# Mutating a nanobody against a bacterial DUF4286 domain-containing protein

Target: MVIYQVLCTVPRAIEDEWRLWMLREHIRDVMNTEMFEHVMVARVLKPADDAHVRYCIQYYAPTLEHYEQYRKDFAPVLQAAHNAKYGGTISIERTVMVTDDAEHVERTERQR

Starting nanobody, numbered sequentially: EVQLVESGGGLVQAGGSLRLSCVASGIFANLEIMAWYRQPPGNERDWVATIVDSKTYYADSVKGRFTVSRDNAKNTLYLQMNSLEPEDTATYYCWDFKRLIWGQGTLVTVSS

The two are predicted to dock like this:
């Protein structure tokens, strides 16, 4: 599983407008490319900033090939769409990660 | 139903110019976000240009030579291609970002 993470730093003054557009339009458009199976959206609580709020958006692709196809075929248009509305206003950090094996990690069992 | 039809392809000598058109037919909402892609013979599809409202974005390989524009009254997307090179030989496709529909393509062949 490959995770495409987009960390957005959003001025608080436009948070509600940006968040609504992201949830109703942009994230849906990314998911409609069918390169990702799941998406998670989280508001970052810490570290905090008085002027900005940060949102972490993680898109989950089945394979690296799915992510690479997204990057090649769809990312230029989707990034242009965001930049047309919010370029120069919202800072974006992009990270690509692969999930590590944690299937055998369990909590300590208690003896009964 | 919405369809995209490309036209304007053909054979042109290196250094020449060509203008491609993409006409959207059927019942339409706005053509907010449109793109041109190309697929060279025997190769993968490549992004060429994107237009979002009045803003345009270009692949490095075509910057300064190609111009994307549109006429909303005619539901038509254009690609003006100048200073054509043999490496520009490809089938050119237009793409409606919101509807995720492709045109059938128009072939451009650039001879030396």
């Amino acid at each position: 599983m490959v995770i495409y993470q987009v960390l957005c730093t959003v001025p608080r003054a436009i948070e509600d407008e940006w968040r609504l557009w992201m949830l109703r339009e942009h994230i849906r458009d990314v998911m409609n490319t069918e390169m990702f199976e799941h998406v998670m959206v989280a508001r970052v609580l810490k570290p905090a900033d008085d002027a900005h709020v940060r949102y972490c958006i993680q898109y989950y692709a089945p394979t690296l090939e799915h992510y690479e196809q997204y990057r090649k075929d769809f990312a230029p248009v989707l990034q242009a769409a965001h930049n047309a509305k919010y370029g120069g206003t919202i800072s974006i950090e992009r990270t690509v990660m692969v999930t590590d094996d944690a299937e055998h990690v369990e909590r300590t069992e208690r003896q009964r | 139903e919405v369809q995209l039809v490309e036209s304007g392809g053909g054979l042109v000598q290196a250094g020449g110019s060509l203008r491609l058109s993409c006409v959207a037919s059927g019942i339409f909402a706005n053509l907010e976000i449109m793109a041109w892609y190309r697929q060279p013979p025997g190769n993968e599809r490549d992004w060429v240009a994107t237009i979002v409202d009045s803003k345009t974005y270009y692949a490095d390989s075509v910057k300064g030579r190609f111009t994307v524009s549109r006429d909303n009254a005619k539901n038509t997307l254009y690609l003006q291609m100048n200073s054509l090179e043999p490496e520009d030989t490809a089938t050119y496709y237009c793409w409606d970002f919101k509807r995720l529909i492709w045109g059938q393509g128009t072939l451009v062949t650039v001879s030396s």

None of these binders has been made or tested; every structure and binding effect is a prediction.

## Trial 1: threonine 50 to isoleucine, tyrosine 57 to glycine

Q: With the starting nanobody as the baseline, how do these CDR2 mutations fare?

A: Predicted binding is weaker. Binder Thr50 originally touches target Val77 and Ala80, and Tyr57 also meets Ala80. Glycine leaves no side chain for packing, but no reliable pose emerges to show what happens.

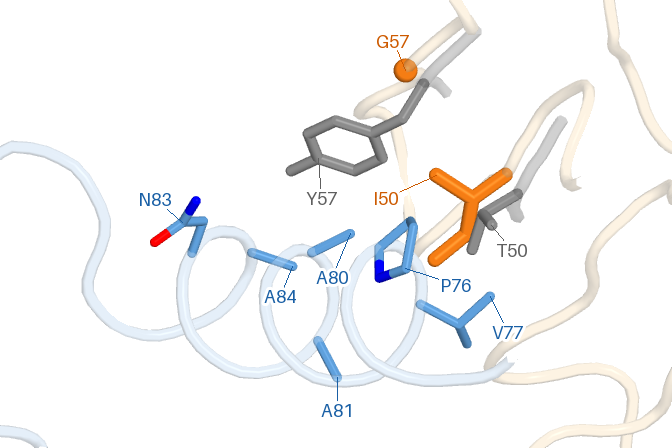
Threonine 50 to isoleucine and tyrosine 57 to glycine near Val77 and Ala80, with old side chains gray, new ones orange and target residues blue. Only one of the repeated predictions is pictured each time, with dashes for its possible hydrogen bonds; some don't hold up in repeat predictions, and the text doesn't count them.

## Trial 2: tyrosine 57 to isoleucine, lysine 98 to arginine

Q: What follows when CDR2 and CDR3 change together?

A: The variant ranks worse. Baseline Lys98 forms salt bridges with target Glu25 and Asp29. Arginine keeps the charge, while isoleucine removes the ring beside target Ala80; the uncertain pose cannot separate their effects.

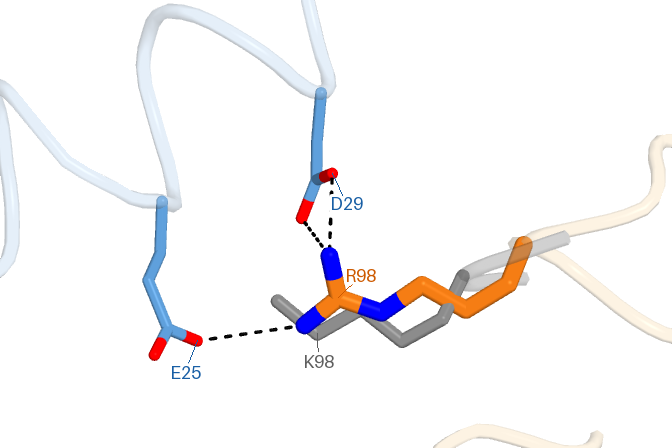
Lysine 98 to arginine, with target Glu25 and Asp29.

## Trial 3: lysine 55 to valine, tyrosine 57 to phenylalanine

Q: How does a less polar CDR2 do?

A: Predicted binding is stronger, and this becomes the baseline. Val55 touches target Ala84, as lysine did. Phe57 keeps target Ala80 and adds Asn83 and Ala84. Nonpolar side chains plausibly suit this alanine-rich helical face.

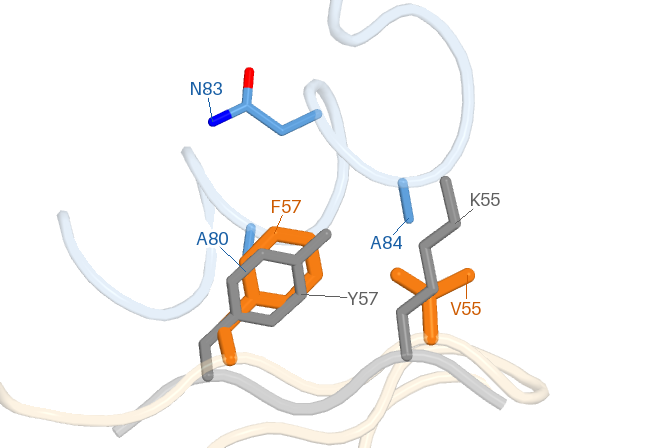
Lysine 55 to valine and tyrosine 57 to phenylalanine, with target Ala80, Asn83 and Ala84.

## Trial 4: phenylalanine 97 to methionine, lysine 98 to serine, leucine 100 to isoleucine

Q: What does reworking CDR3 bring?

A: It comes out behind in the prediction, with no dependable pose. Baseline Phe97 rests on target Asp29, Val77 and Leu78, and Leu100 grazes Asn32. Serine cannot make Lys98's salt bridges, one possible cost.

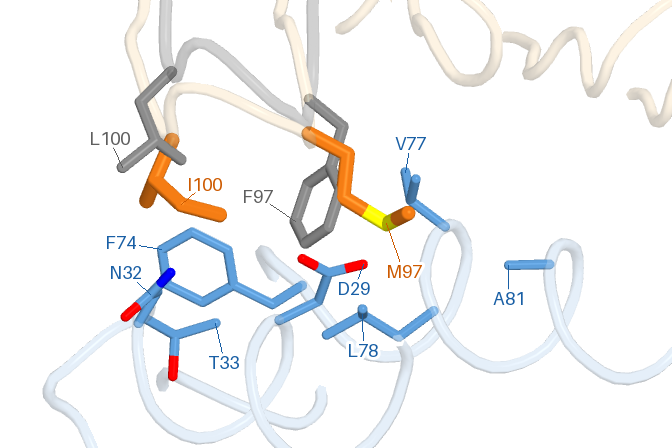
Phenylalanine 97 to methionine and leucine 100 to isoleucine, near target Asn32, Val77 and Leu78.

## Trial 5: valine 52 to proline, tryptophan 95 to leucine, lysine 98 to tyrosine

Q: Where does this trio rank?

A: Far worse, and its placement is unresolved. Baseline Val52 covers target Ala80, Ala81 and Ala84, while Trp95 meets Phe74 and Val77. Proline constrains the backbone, leucine lacks a ring and tyrosine lacks charge; any could matter.

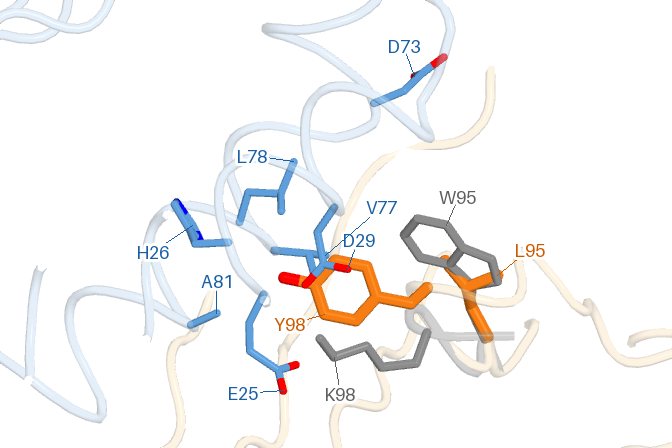
Tryptophan 95 to leucine and lysine 98 to tyrosine, overlaid on the earlier pose near target Glu25, Asp29 and Val77.

## Trial 6: phenylalanine 28 to glycine, phenylalanine 97 to leucine

Q: What happens when CDR1 and CDR3 each give up a ring?

A: The pair is expected to enhance affinity and joins the baseline. Binder position 28 has no stable target contact before or after. Leu97 keeps target Val77 and Leu78 but leaves Asp29, while Leu100 settles against Asn32. Leucine may fit this nonpolar patch more neatly, though Gly28 could contribute indirectly.

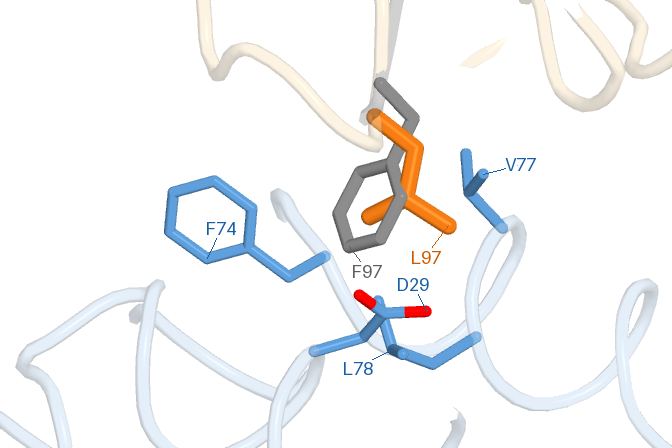
Phenylalanine 97 to leucine, with target Asp29, Val77 and Leu78.

## Trial 7: alanine 35 to isoleucine, leucine 100 to methionine

Q: How do longer side chains fare here?

A: Predicted binding is much weaker. Baseline Ala35 only brushes target Val77, and Leu100 lies against Asn32. Both replacements stay nonpolar, and without a trustworthy pose the drop goes unexplained.

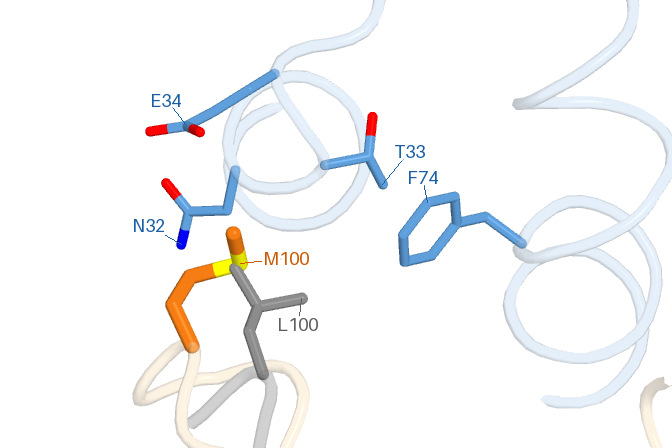
Leucine 100 to methionine, near target Asn32, Thr33 and Phe74.

## Trial 8: isoleucine 33 to arginine, valine 52 to phenylalanine, leucine 100 to tyrosine

Q: What does added bulk in every CDR do?

A: It ranks far worse. Baseline Ile33 skims target Val77 and Ala81, so arginine may bring charge to a nonpolar surface. The new rings might crowd the target's alanines or Asn32, but no clear pose supports either guess.

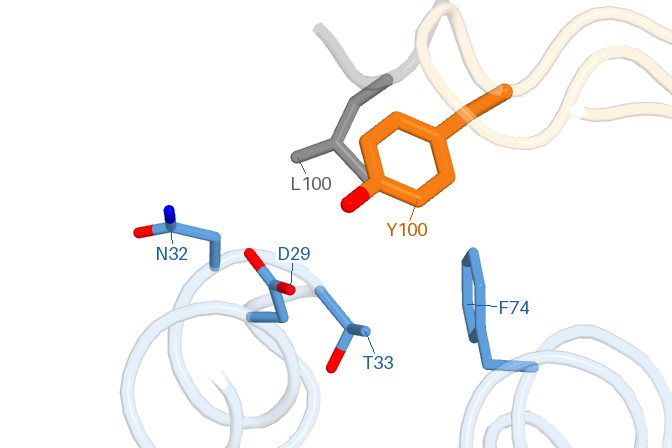
Leucine 100 to tyrosine, near target Asn32, Thr33 and Phe74.

## Trial 9: isoleucine 33 to phenylalanine, leucine 97 to proline

Q: How does this CDR1 and CDR3 pairing compare?

A: It comes out behind in the prediction. Phe33 packs against target Val77, Leu78 and Ala81, more than isoleucine does. However, Pro97 keeps only Val77, and binder Val52 loses Ala80. The new packing apparently cannot offset the costs.

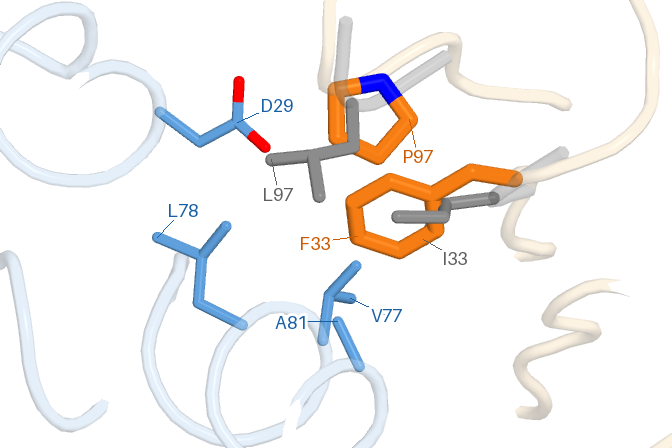
Isoleucine 33 to phenylalanine and leucine 97 to proline, with target Val77, Leu78 and Ala81.

## Trial 10: lysine 98 to alanine, leucine 100 to methionine

Q: What comes of these CDR3 mutations?

A: They are expected to reduce affinity sharply. Met100 reaches beyond target Asn32 to Thr33 and Phe74, but Ala98 gives up the salt bridges to Glu25 and Asp29. The lost charge pairing is the likelier cause, though it is not isolated.

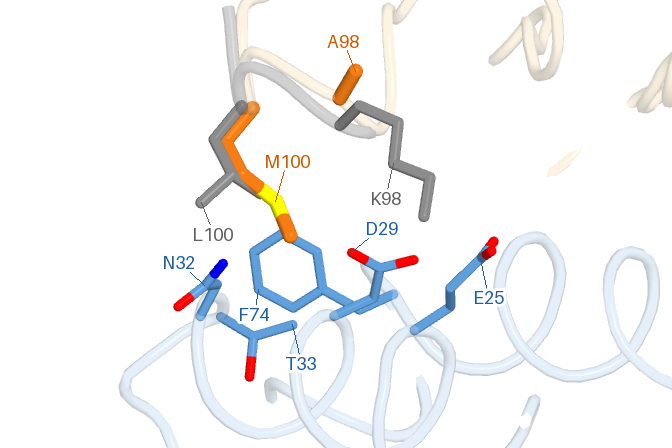
Lysine 98 to alanine and leucine 100 to methionine, with target Glu25, Asp29, Asn32 and Phe74.

## Trial 11: threonine 50 to serine, phenylalanine 57 to tyrosine, leucine 100 to serine

Q: How does a more polar surface perform?

A: Predicted binding is far weaker. Ser100 hydrogen-bonds to target Asn32's backbone, but Ser50 loses Ala80 and hardly reaches Val77. Tyr57 retains only Ala80, and binder Val55 leaves Ala84. Thinner packing along the target helix probably outweighs the new bond.

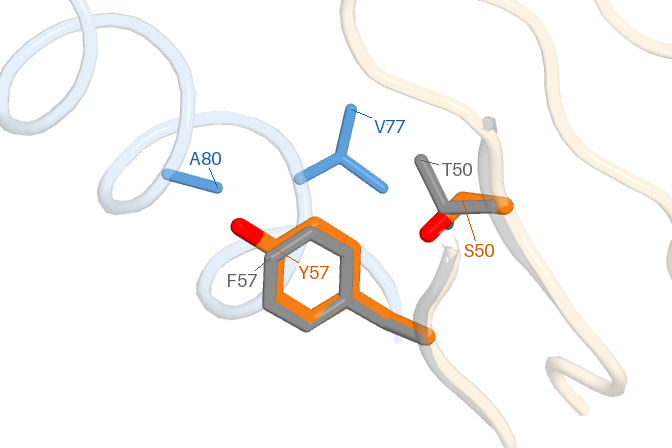
Threonine 50 to serine and phenylalanine 57 to tyrosine near target Val77 and Ala80, with the old binder overlaid on the new pose.

## Trial 12: isoleucine 33 to valine, phenylalanine 57 to aspartate, tryptophan 95 to aspartate

Q: Where does a more acidic binder land?

A: Far behind in the prediction, with no credible pose. Aspartates replace rings that lay against target Ala80, Ala84, Phe74 and Val77. Burying charge there is probably costly, while Val33's share is unknown.

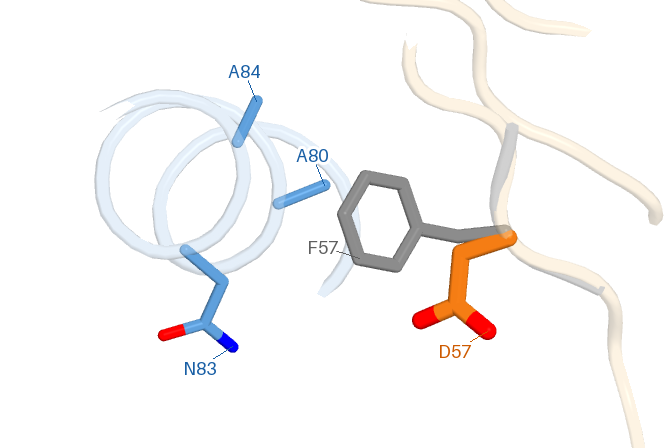
Phenylalanine 57 to aspartate, overlaid on the earlier pose near target Ala80, Asn83 and Ala84.

## Trial 13: valine 55 to tyrosine, tryptophan 95 to serine, leucine 97 to isoleucine

Q: What if CDR2 gains a ring and CDR3 loses one?

A: The design ranks worse. Tyr55 still touches target Ala84, and Ile97 trades Leu78 for Phe74. Ser95 loses tryptophan's hold on Phe74 and Val77, suggesting that this position needs a substantial side chain.

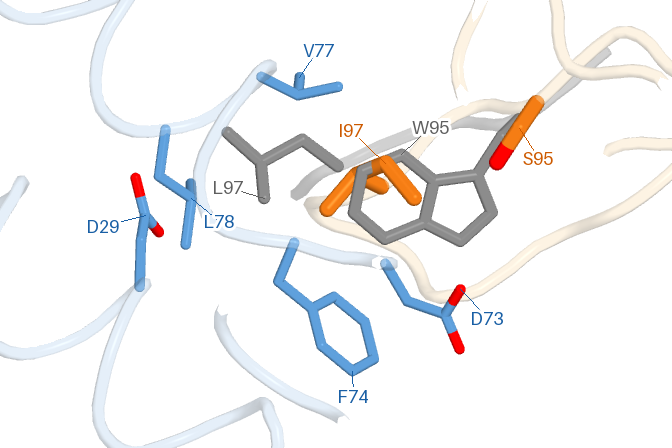
Tryptophan 95 to serine and leucine 97 to isoleucine, with target Phe74, Val77 and Leu78.

## Trial 14: alanine 35 to phenylalanine, valine 52 to alanine

Q: What if CDR1 grows while CDR2 shrinks?

A: Predicted binding is about the same, so the baseline stays. The pose shifts: Phe35 reaches target Phe74, while Ala52 leaves the target's alanines and just grazes Val77. Binder Tyr37 loses Val77 and its hydrogen bond to Asp73's backbone. Gains and losses seem to cancel.

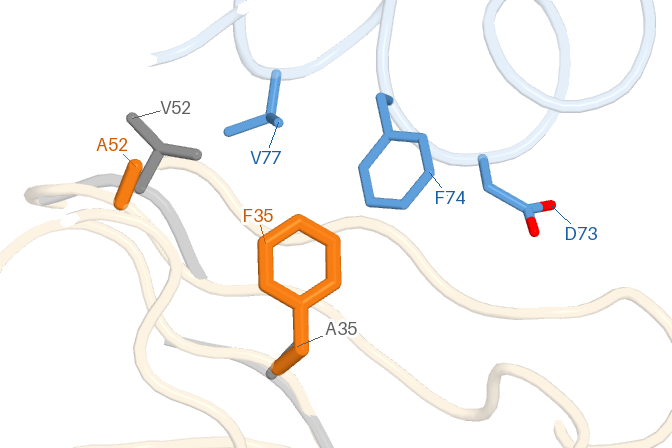
Alanine 35 to phenylalanine and valine 52 to alanine near target Phe74 and Val77, with the old binder overlaid on the new pose.

## Trial 15: isoleucine 33 to leucine, lysine 98 to asparagine

Q: How do an isomer swap and a neutral amide fare?

A: They rank much worse, leaving the pose uncertain. Ile33 makes only faint contact in the baseline, so suspicion falls on Asn98, which cannot form salt bridges with target Glu25 and Asp29.

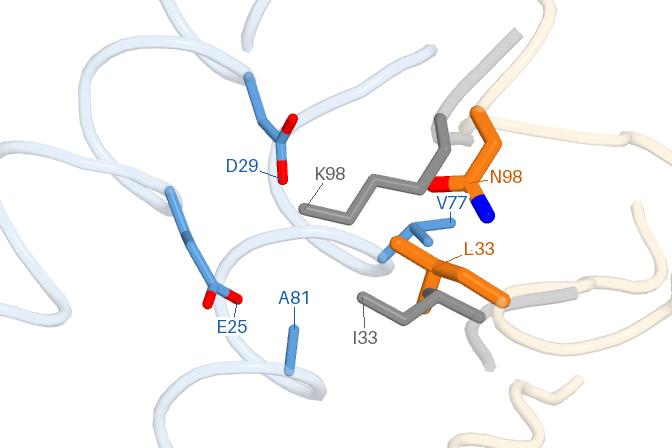
Isoleucine 33 to leucine and lysine 98 to asparagine, with target Glu25, Asp29, Val77 and Ala81.

## Trial 16: alanine 35 to glycine, valine 55 to isoleucine, tryptophan 95 to phenylalanine

Q: What does resizing these side chains do?

A: The variant comes out ahead in the prediction and becomes the baseline. Gly35 still brushes target Val77, Ile55 keeps Ala84, and Phe95 keeps Phe74 and Val77. Elsewhere, binder Leu100 gains target Thr33 and Phe74 and Trp102 gains Asp73, although Arg45 loses a backbone hydrogen bond to Lys72. Smaller residues at 35 and 95 may let CDR3 sit closer.

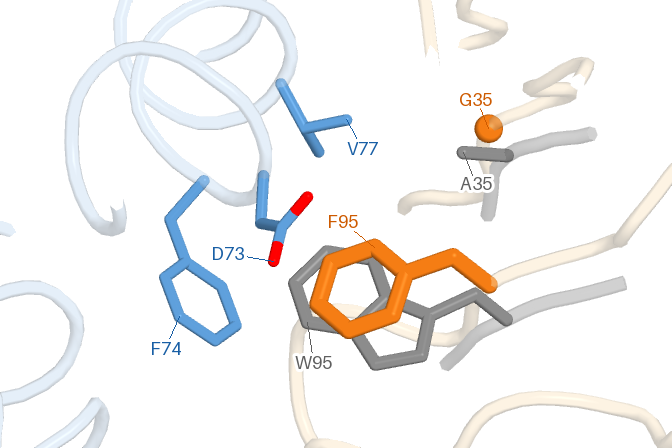
Alanine 35 to glycine and tryptophan 95 to phenylalanine, with target Asp73, Phe74 and Val77.

## Trial 17: phenylalanine 57 to tyrosine, leucine 97 to phenylalanine

Q: What happens when these starting residues return?

A: Predicted binding is much weaker, with no settled pose. Tyr57 adds a hydroxyl near target Ala80, Asn83 and Ala84, and Phe97 adds bulk near Val77 and Leu78. The starting design accommodates both, so their surroundings probably matter.

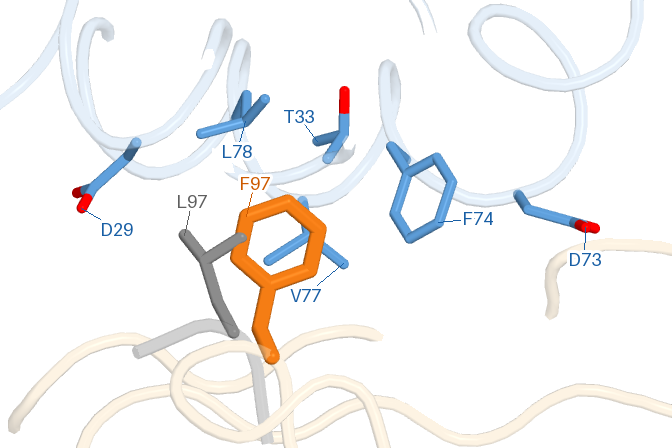
Leucine 97 to phenylalanine, near target Asp29, Val77 and Leu78.

## Trial 18: valine 52 to isoleucine, phenylalanine 57 to tyrosine, phenylalanine 95 to tryptophan

Q: How do modest enlargements compare?

A: They rank far worse and yield no reliable pose. All enlarge residues already packed against the target's stretch from Phe74 to Ala84. Crowding is plausible, but no single mutation can be blamed.

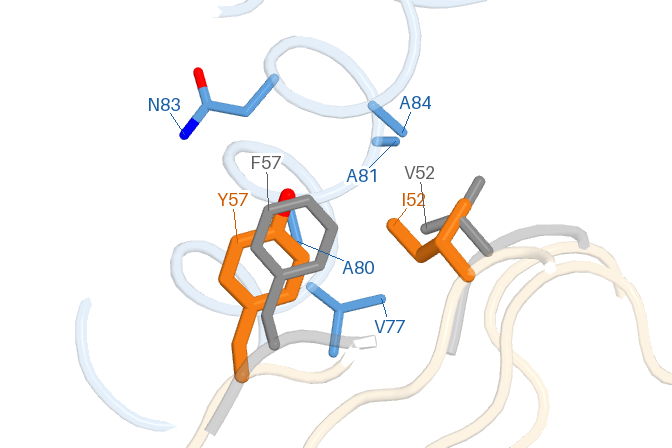
Valine 52 to isoleucine and phenylalanine 57 to tyrosine, near target Ala80, Ala81 and Ala84.

## What this target wants from a binder

The best design comes from trial 16. It carries Gly28, Gly35, Ile55, Phe57, Phe95 and Leu97, ranks far better than the start, and has a confidently predicted interface.

Final sequence: EVQLVESGGGLVQAGGSLRLSCVASGIGANLEIMGWYRQPPGNERDWVATIVDSITFYADSVKGRFTVSRDNAKNTLYLQMNSLEPEDTATYYCFDLKRLIWGQGTLVTVSS

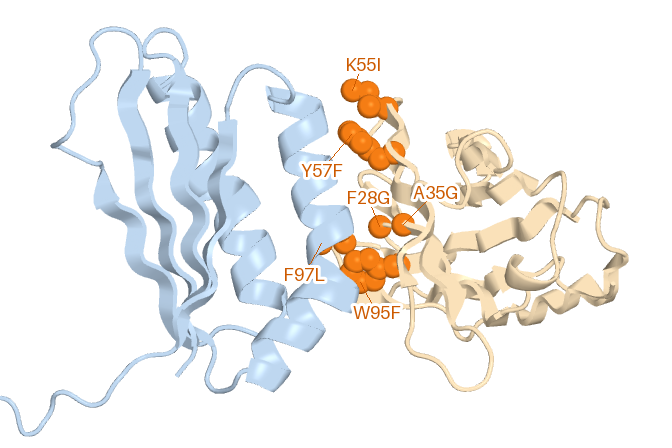
The final complex, with the target pale blue, the binder pale orange and side chains differing from the start as orange spheres.

The predictions favor closely fitted, mostly nonpolar packing. In CDR2, Thr50, a compact Val52, an aliphatic residue at 55 and Phe57 cover target Val77, Ala80, Ala81, Asn83 and Ala84. In CDR3, an aromatic ring at 95 and Leu97 cover target Phe74, Val77 and Leu78, while Leu100 meets Asn32, Thr33 and Phe74.

Charge pairing completes the site. Binder Lys98 engages target Glu25 and Asp29, and every variant replacing it ranks worse, even with arginine. In the framework, binder Glu44 pairs with target Lys72, Arg45 and Tyr37 hold Asp73, and Trp47 rests on Pro76; these binder positions are never varied.

The predictions discourage losing Lys98 or Leu100, enlarging Val52, replacing Phe57, and putting small polar or acidic residues at 95. Because every trial combines mutations, each single-position preference remains an inference.